# A nanobody against a putative CoA-binding protein

A proline, its side chain closed into a small nonpolar ring, sits in a surface loop of a putative CoA-binding protein from Actinomycetota. That loop and the stretch that follows it form the site for a 121-residue nanobody. All structures and binding effects described here are computed, and none has been measured.

Target: MDIAQIVRDTKTIAVVGASANPARPSNEVYRYLRATGDYTLYPVNPTITELDGDQAYASLADLPVVPDLVDVFRRTEELPGVLAEVLALPTRPKTLWLQEGLIDEAVAAEARAAGMSVVMDRCLKVEHARLR

Starting nanobody: EVQLVESGGGLVQAGGSLRLSCAASGRTDSIASMGWFRQAPGKERTFVARILWDSGSTYYADSVKGRFTISRDNAKNTVYLQMNSLKPEDTAIYYCAAFLRRPTPSPPVYWGQGTQVTVSS

Numbering runs sequentially along each chain and follows no antibody scheme. Swapped residues always belong to the binder, and the residues they touch belong to the target. Each variant is built from, and compared with, the best design so far, called the reference.

At the outset, the binder's framework residue Phe47 lies against the target's Pro46 and Thr47, while its Phe37, Phe99 and Trp111 gather around the target's Thr49.

## 1. Y59G and F99W

Tyr59 in CDR2 rests on the target's Pro46, and Phe99 in CDR3 on Thr49. According to the prediction, Y59G with F99W makes the binder far worse at holding the target. No reliable pose emerges. Glycine removes one ring and tryptophan enlarges the other, so lost packing or crowding could be responsible.

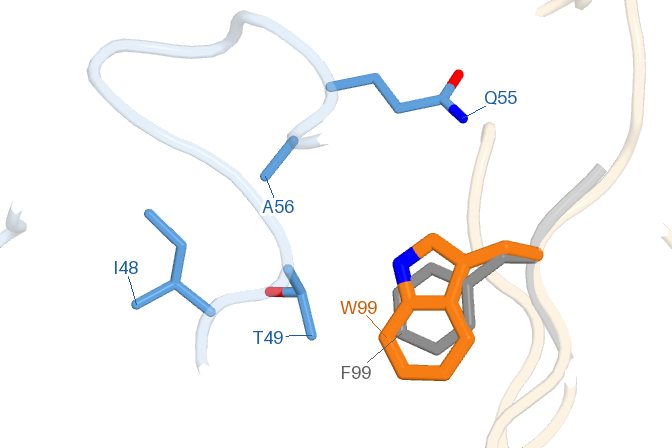
F99W overlaid on the reference pose near Ile48, Thr49, Gln55 and Ala56, with the old side chain gray, the new one orange and target residues blue. Throughout, dashed lines are the polar contacts of just the one model drawn; the discussion ignores those that don't recur across predictions.

## 2. L52F and V109I

Leu52 in CDR2 grazes the target's Ala58, Ser59 and Asp62, and Val109 in CDR3 brushes Thr49. Compared with the reference, the binder carrying L52F and V109I shows a large predicted loss of affinity. Its placement becomes uncertain. Both swaps add bulk, perhaps where there is little room.

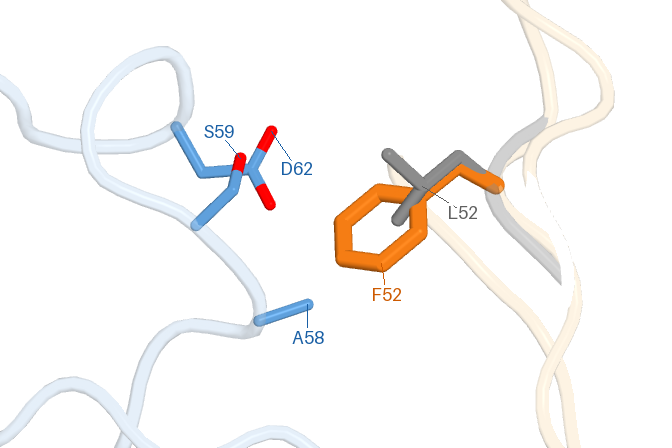
L52F overlaid on the reference pose beside the target's Ala58, Ser59 and Asp62.

## 3. Y59F and P108R

Tyr59 lies on the target's Pro46, and Pro108 in CDR3 on Gln55. Y59F with P108R is predicted to leave binding about unchanged, and neither is kept. Phe59 covers Pro46 and also reaches Ala58, while Arg108 still meets Gln55. Aromatic faces stack well on proline rings, which may explain why the tyrosine hydroxyl seems dispensable.

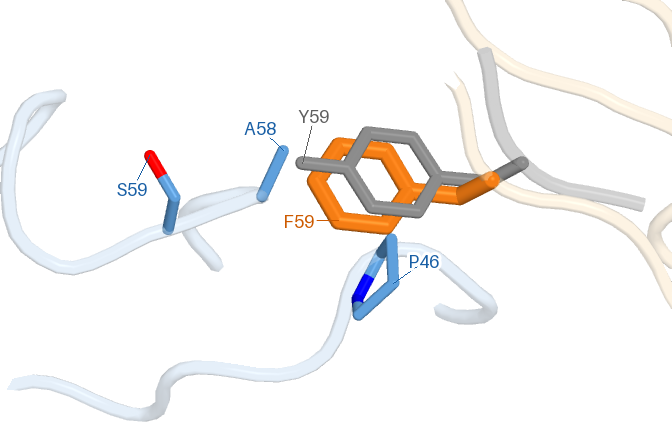
Y59F with the target's Pro46, Ala58 and Ser59.

## 4. Y59L and P108A

The same contacts, with the target's Pro46 and Gln55, now receive aliphatic side chains. In the prediction, Y59L with P108A greatly weakens the binder's hold. No dependable pose remains. Leucine lacks a flat face for the target's proline, though alanine may also loosen CDR3.

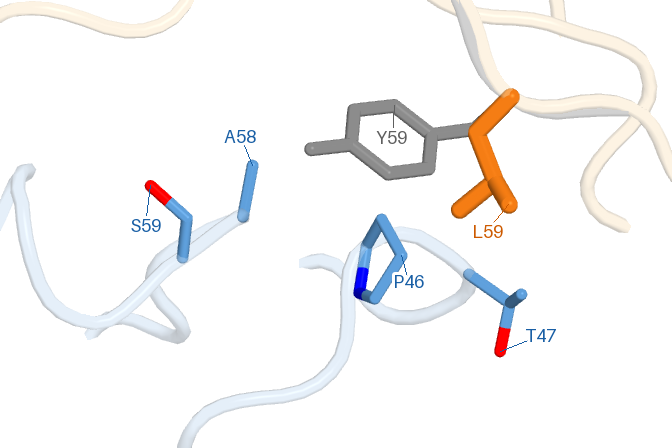
Y59L overlaid on the reference pose near the target's Pro46, Thr47, Ala58 and Ser59.

## 5. L52Y and Y59M

Both swaps fall in CDR2, where Leu52 skims the target's Ala58, Ser59 and Asp62 and Tyr59 covers Pro46. The variant shows a steep drop in computed affinity. It finds no convincing pose, possibly because position 52 gains a bulky ring, position 59 loses a useful one, or both.

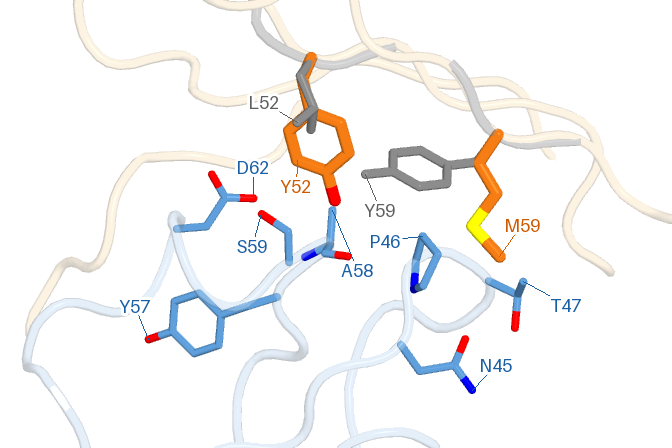
L52Y and Y59M overlaid on the reference pose, with target residues including Pro46, Ala58, Ser59 and Asp62.

## 6. L52M and P103T

Leu52 has only its glancing contacts, and Pro103 in CDR3 has no lasting partner. L52M with P103T is predicted to give a poorer binder. The pose is again uncertain. Methionine's length or the loss of proline's rigidity might matter, but the contacts do not settle it.

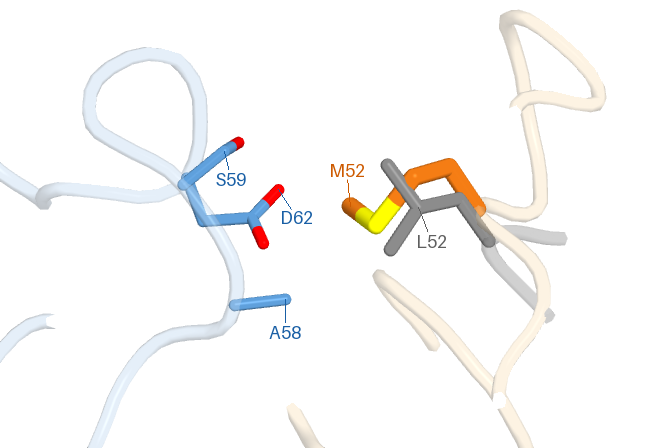
L52M beside the target's Ala58, Ser59 and Asp62.

## 7. Y59I

Here Tyr59, on the target's Pro46, changes alone. According to the prediction, Y59I makes the binder much worse at holding the target. The complex has no trustworthy pose. This isolates position 59 and suggests that a greasy side chain is not enough: of the replacements tried, only aromatic phenylalanine preserves the modelled interface.

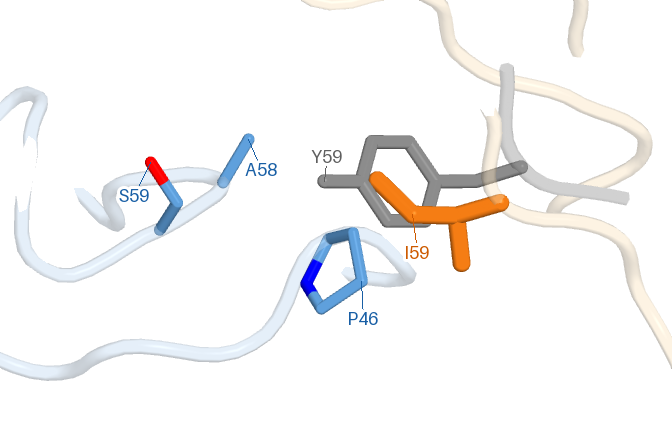
Y59I near the target's Pro46, Ala58 and Ser59.

## 8. R50Y and R102P

Arg50 in CDR2 hydrogen-bonds to the backbone of the target's Pro46 and lies against Pro46 and Ala58. Arg102 in CDR3 just reaches Pro64. With R50Y and R102P, predicted affinity falls far below that of the reference. No clear pose survives. Tyrosine probably cannot reproduce arginine's bonding geometry, and proline may distort CDR3.

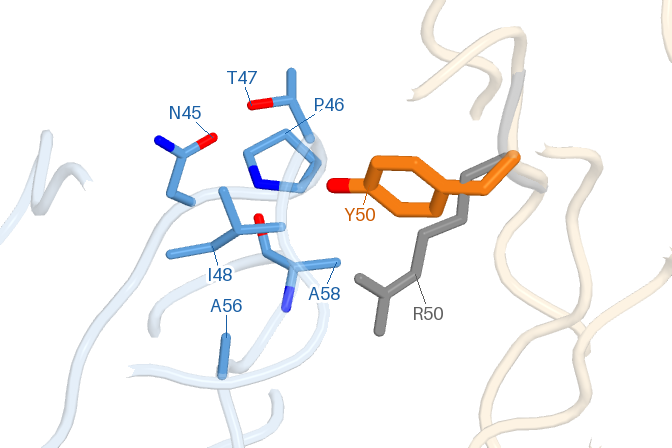
R50Y overlaid on the reference pose, with target residues including Pro46, Ile48, Ala56 and Ala58.

## 9. R50I

Arg50, with its hydrogen bond to the target's Pro46, is now swapped alone. R50I is predicted to leave a far poorer binder. It cannot be placed with confidence. Isoleucine is shorter and has no side-chain donor, so the site likely needs arginine's reach and its ability to bond to backbone carbonyls.

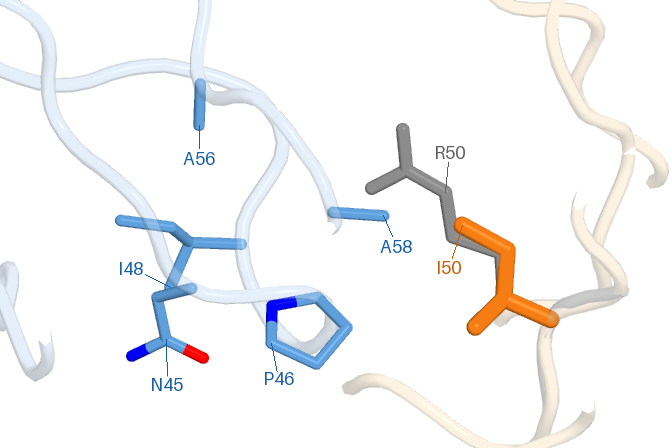
R50I overlaid on the reference pose near the target's Asn45, Pro46, Ile48, Ala56 and Ala58.

## 10. S57A

The binder's Ser57, in CDR2, has no persistent contact with the target. In the prediction, S57A makes the hold neither appreciably better nor worse, and it is not kept. Alanine also stays clear of the target, so the lost hydroxyl apparently contributes little.

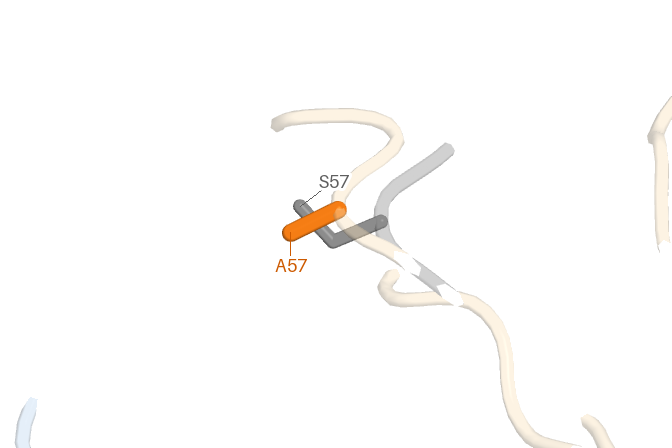
S57A, with no target residue near enough to draw.

## 11. F99V and R102Y

In CDR3, Phe99 presses on the target's Thr49 and Arg102 brushes Pro64. The binder carrying F99V and R102Y shows a large loss of modelled affinity. Its pose is unresolved. Valine may leave a gap in the aromatic cluster around Thr49, but the tyrosine could share the blame.

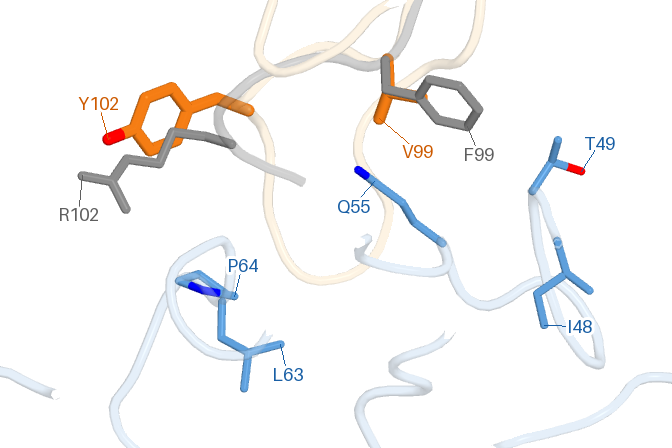
F99V and R102Y overlaid on the reference pose near the target's Ile48, Thr49, Gln55, Leu63 and Pro64.

## 12. L52G and L100W

Leu52 grazes the target's Ala58, Ser59 and Asp62, while Leu100 in CDR3 makes slight contact with Gln55. L52G with L100W is predicted to give a far better binder, which becomes the reference.

Gly52 only skims Asp62, and the backbone of Trp100 hydrogen-bonds to Gln55. Elsewhere, the binder's Ala32 settles against Asp62, and Arg50 adds hydrogen bonds to the backbone of the target's Ile48 and Ala56. Removing the side chain at 52 may let the surfaces close together, consistent with the poor showing of variants with Phe, Tyr or Met there. Neither swap is tested alone, so the credit is shared.

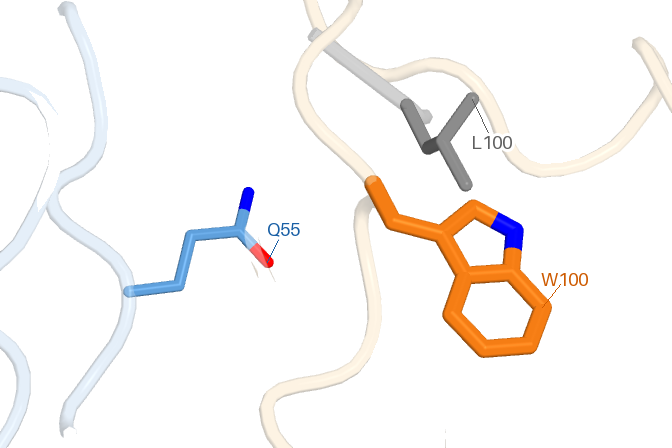
L100W beside the target's Gln55.

## 13. S33D and W100L

Ser33 in CDR1 lightly touches the target's Ala58 and Asp62, and Trp100 bonds through its backbone to Gln55. According to the prediction, S33D with W100L weakens the hold, so the reference stands. Asp33 brings a negative charge close to Asp62, a likely source of repulsion. Leu100 keeps the backbone bond, which therefore does not require tryptophan, although losing the ring may carry its own cost.

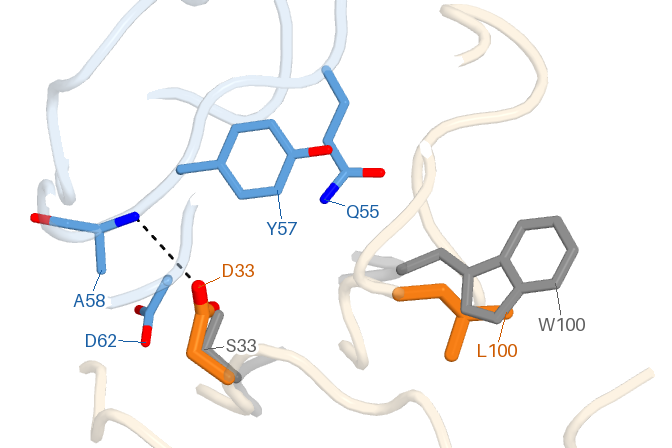
S33D and W100L with the target's Gln55, Tyr57, Ala58 and Asp62.

## 14. P107R

Pro107 in CDR3 makes no regular contact with the target. Compared with the reference, the binder carrying P107R shows a gain in predicted affinity, and the swap is carried forward. Arg107 finds no steady partner either, but the binder's Arg102 gains a hydrogen bond to the backbone of the target's Pro64. Releasing the proline's constraint may let CDR3 settle differently, and added positive charge may suit an acidic target.

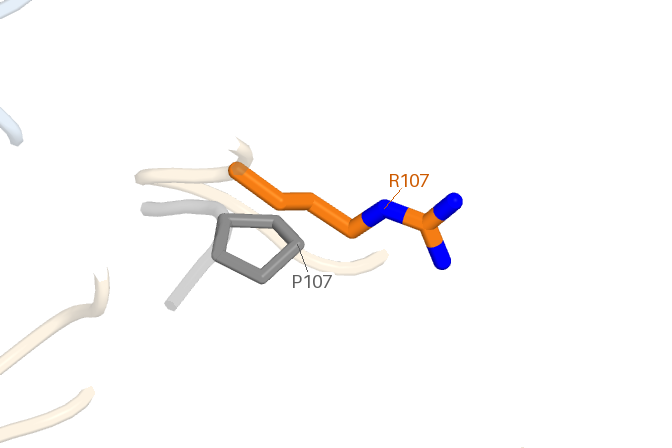
P107R, with no target residue within drawing range.

## 15. R101W and P108T

In CDR3, the backbone of Arg101 hydrogen-bonds to the target's Tyr57, and Pro108 now only brushes Gln55. R101W with P108T is predicted to leave a much poorer binder. Trp101 lies on Pro64 and Thr108 on Gln55, but the Tyr57 bond disappears, as do the binder's Ala32 contact with Asp62 and its Arg102 bond to Pro64. The new packing seems a poor trade for that network, though the two swaps cannot be separated.

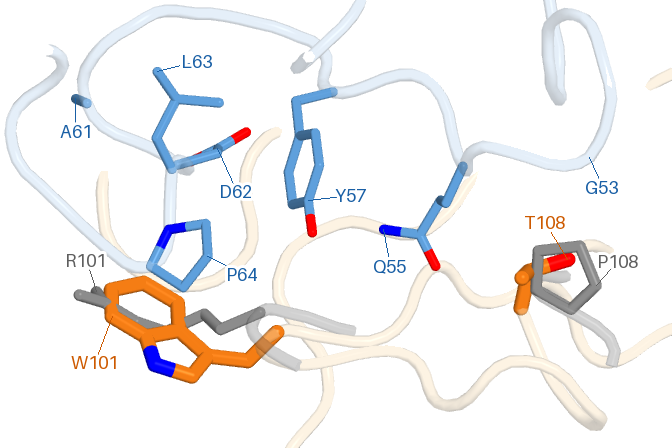
R101W and P108T, with target residues including Gln55, Tyr57, Asp62, Leu63 and Pro64.

## 16. D29S and S106T

Neither Asp29 in CDR1 nor Ser106 in CDR3 touches the target consistently. In the prediction, D29S with S106T makes the binder better at holding the target, and this variant becomes the reference. Neither new residue gains a steady partner, so contacts do not explain the result. Shedding a negative charge is one possible cause.

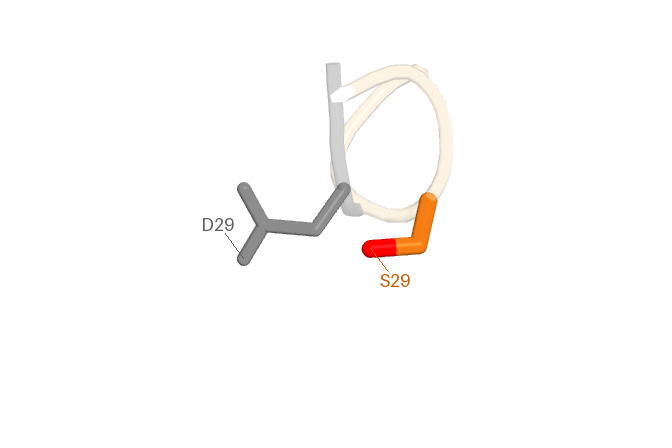
D29S, with no target residue close enough to show.

## 17. R50G and P103I

Arg50 now bonds to the backbone of the target's Pro46, Ile48 and Ala56 and lies against Pro46 and Ala58, while Pro103 rests on Gln55. The binder carrying R50G and P103I shows a severe loss of computed affinity. No credible pose is found. Glycine offers none of arginine's side-chain interactions, the likeliest cause given R50I, though Ile103 may contribute.

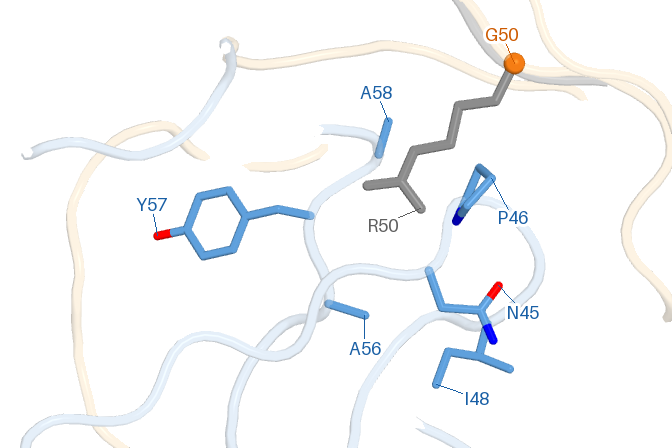
R50G overlaid on the reference pose, with target residues including Pro46, Ile48, Ala56 and Ala58.

## 18. S33D and S55T

Ser33 skims the target's Ala58 and Asp62, and the binder's Ser55, in CDR2, has no stable contact. S33D with S55T is predicted to leave a far poorer binder. Thr55 stays off the target, while Asp33 again approaches the like-charged Asp62. The binder's Val109 gains packing on Thr49, but Ala32 leaves Asp62 and Arg101 loses its bonds to Tyr57 and Leu63. Both variants with Asp33 fare worse, pointing to charge repulsion.

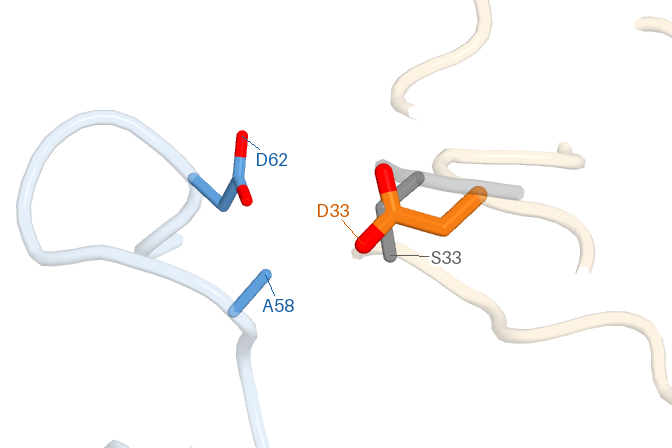
S33D beside the target's Ala58 and Asp62.

## What this target wants from a binder

The best design is variant 16, which carries D29S, L52G, L100W, S106T and P107R. It is predicted to bind far better than the starting nanobody, with a confidently modelled interface.

Final nanobody: EVQLVESGGGLVQAGGSLRLSCAASGRTSSIASMGWFRQAPGKERTFVARIGWDSGSTYYADSVKGRFTISRDNAKNTVYLQMNSLKPEDTAIYYCAAFWRRPTPTRPVYWGQGTQVTVSS

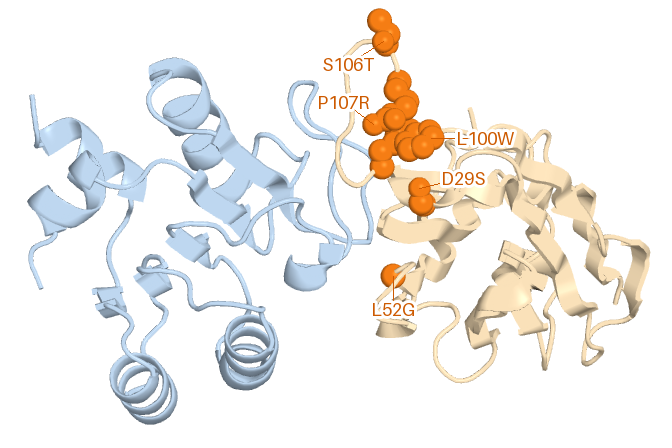
The final complex, with the target pale blue, the binder pale orange and side chains that differ from the start as orange spheres.

The predictions favor aromatic cover for the target's first loop: the binder's Phe47 and a Tyr or Phe at 59 over Pro46, and its Phe37, Phe99 and Trp111 around Thr49. The three framework residues among these are never varied.

They also favor hydrogen bonds to the target's backbone, supplied by arginines. The binder's Arg50 reaches Pro46, Ile48 and Ala56, Arg101 reaches Ala61, Asp62 and Leu63, and Arg102 reaches Pro64. The binder's own backbone at 100 and 101 bonds to the target's Gln55 and Tyr57. Glycine at 52, paired with tryptophan at 100, accompanies the largest predicted gain. Away from the contacts, Arg107 and the pair Ser29 and Thr106 are preferred, for less certain reasons.

The predictions disfavor replacing Arg50 or giving up the aromatic ring at 59. On evidence from paired swaps, they also argue against bulk at 52, resizing Phe99, replacing Arg101 or Arg102, and placing an acidic side chain at 33, next to the target's Asp62.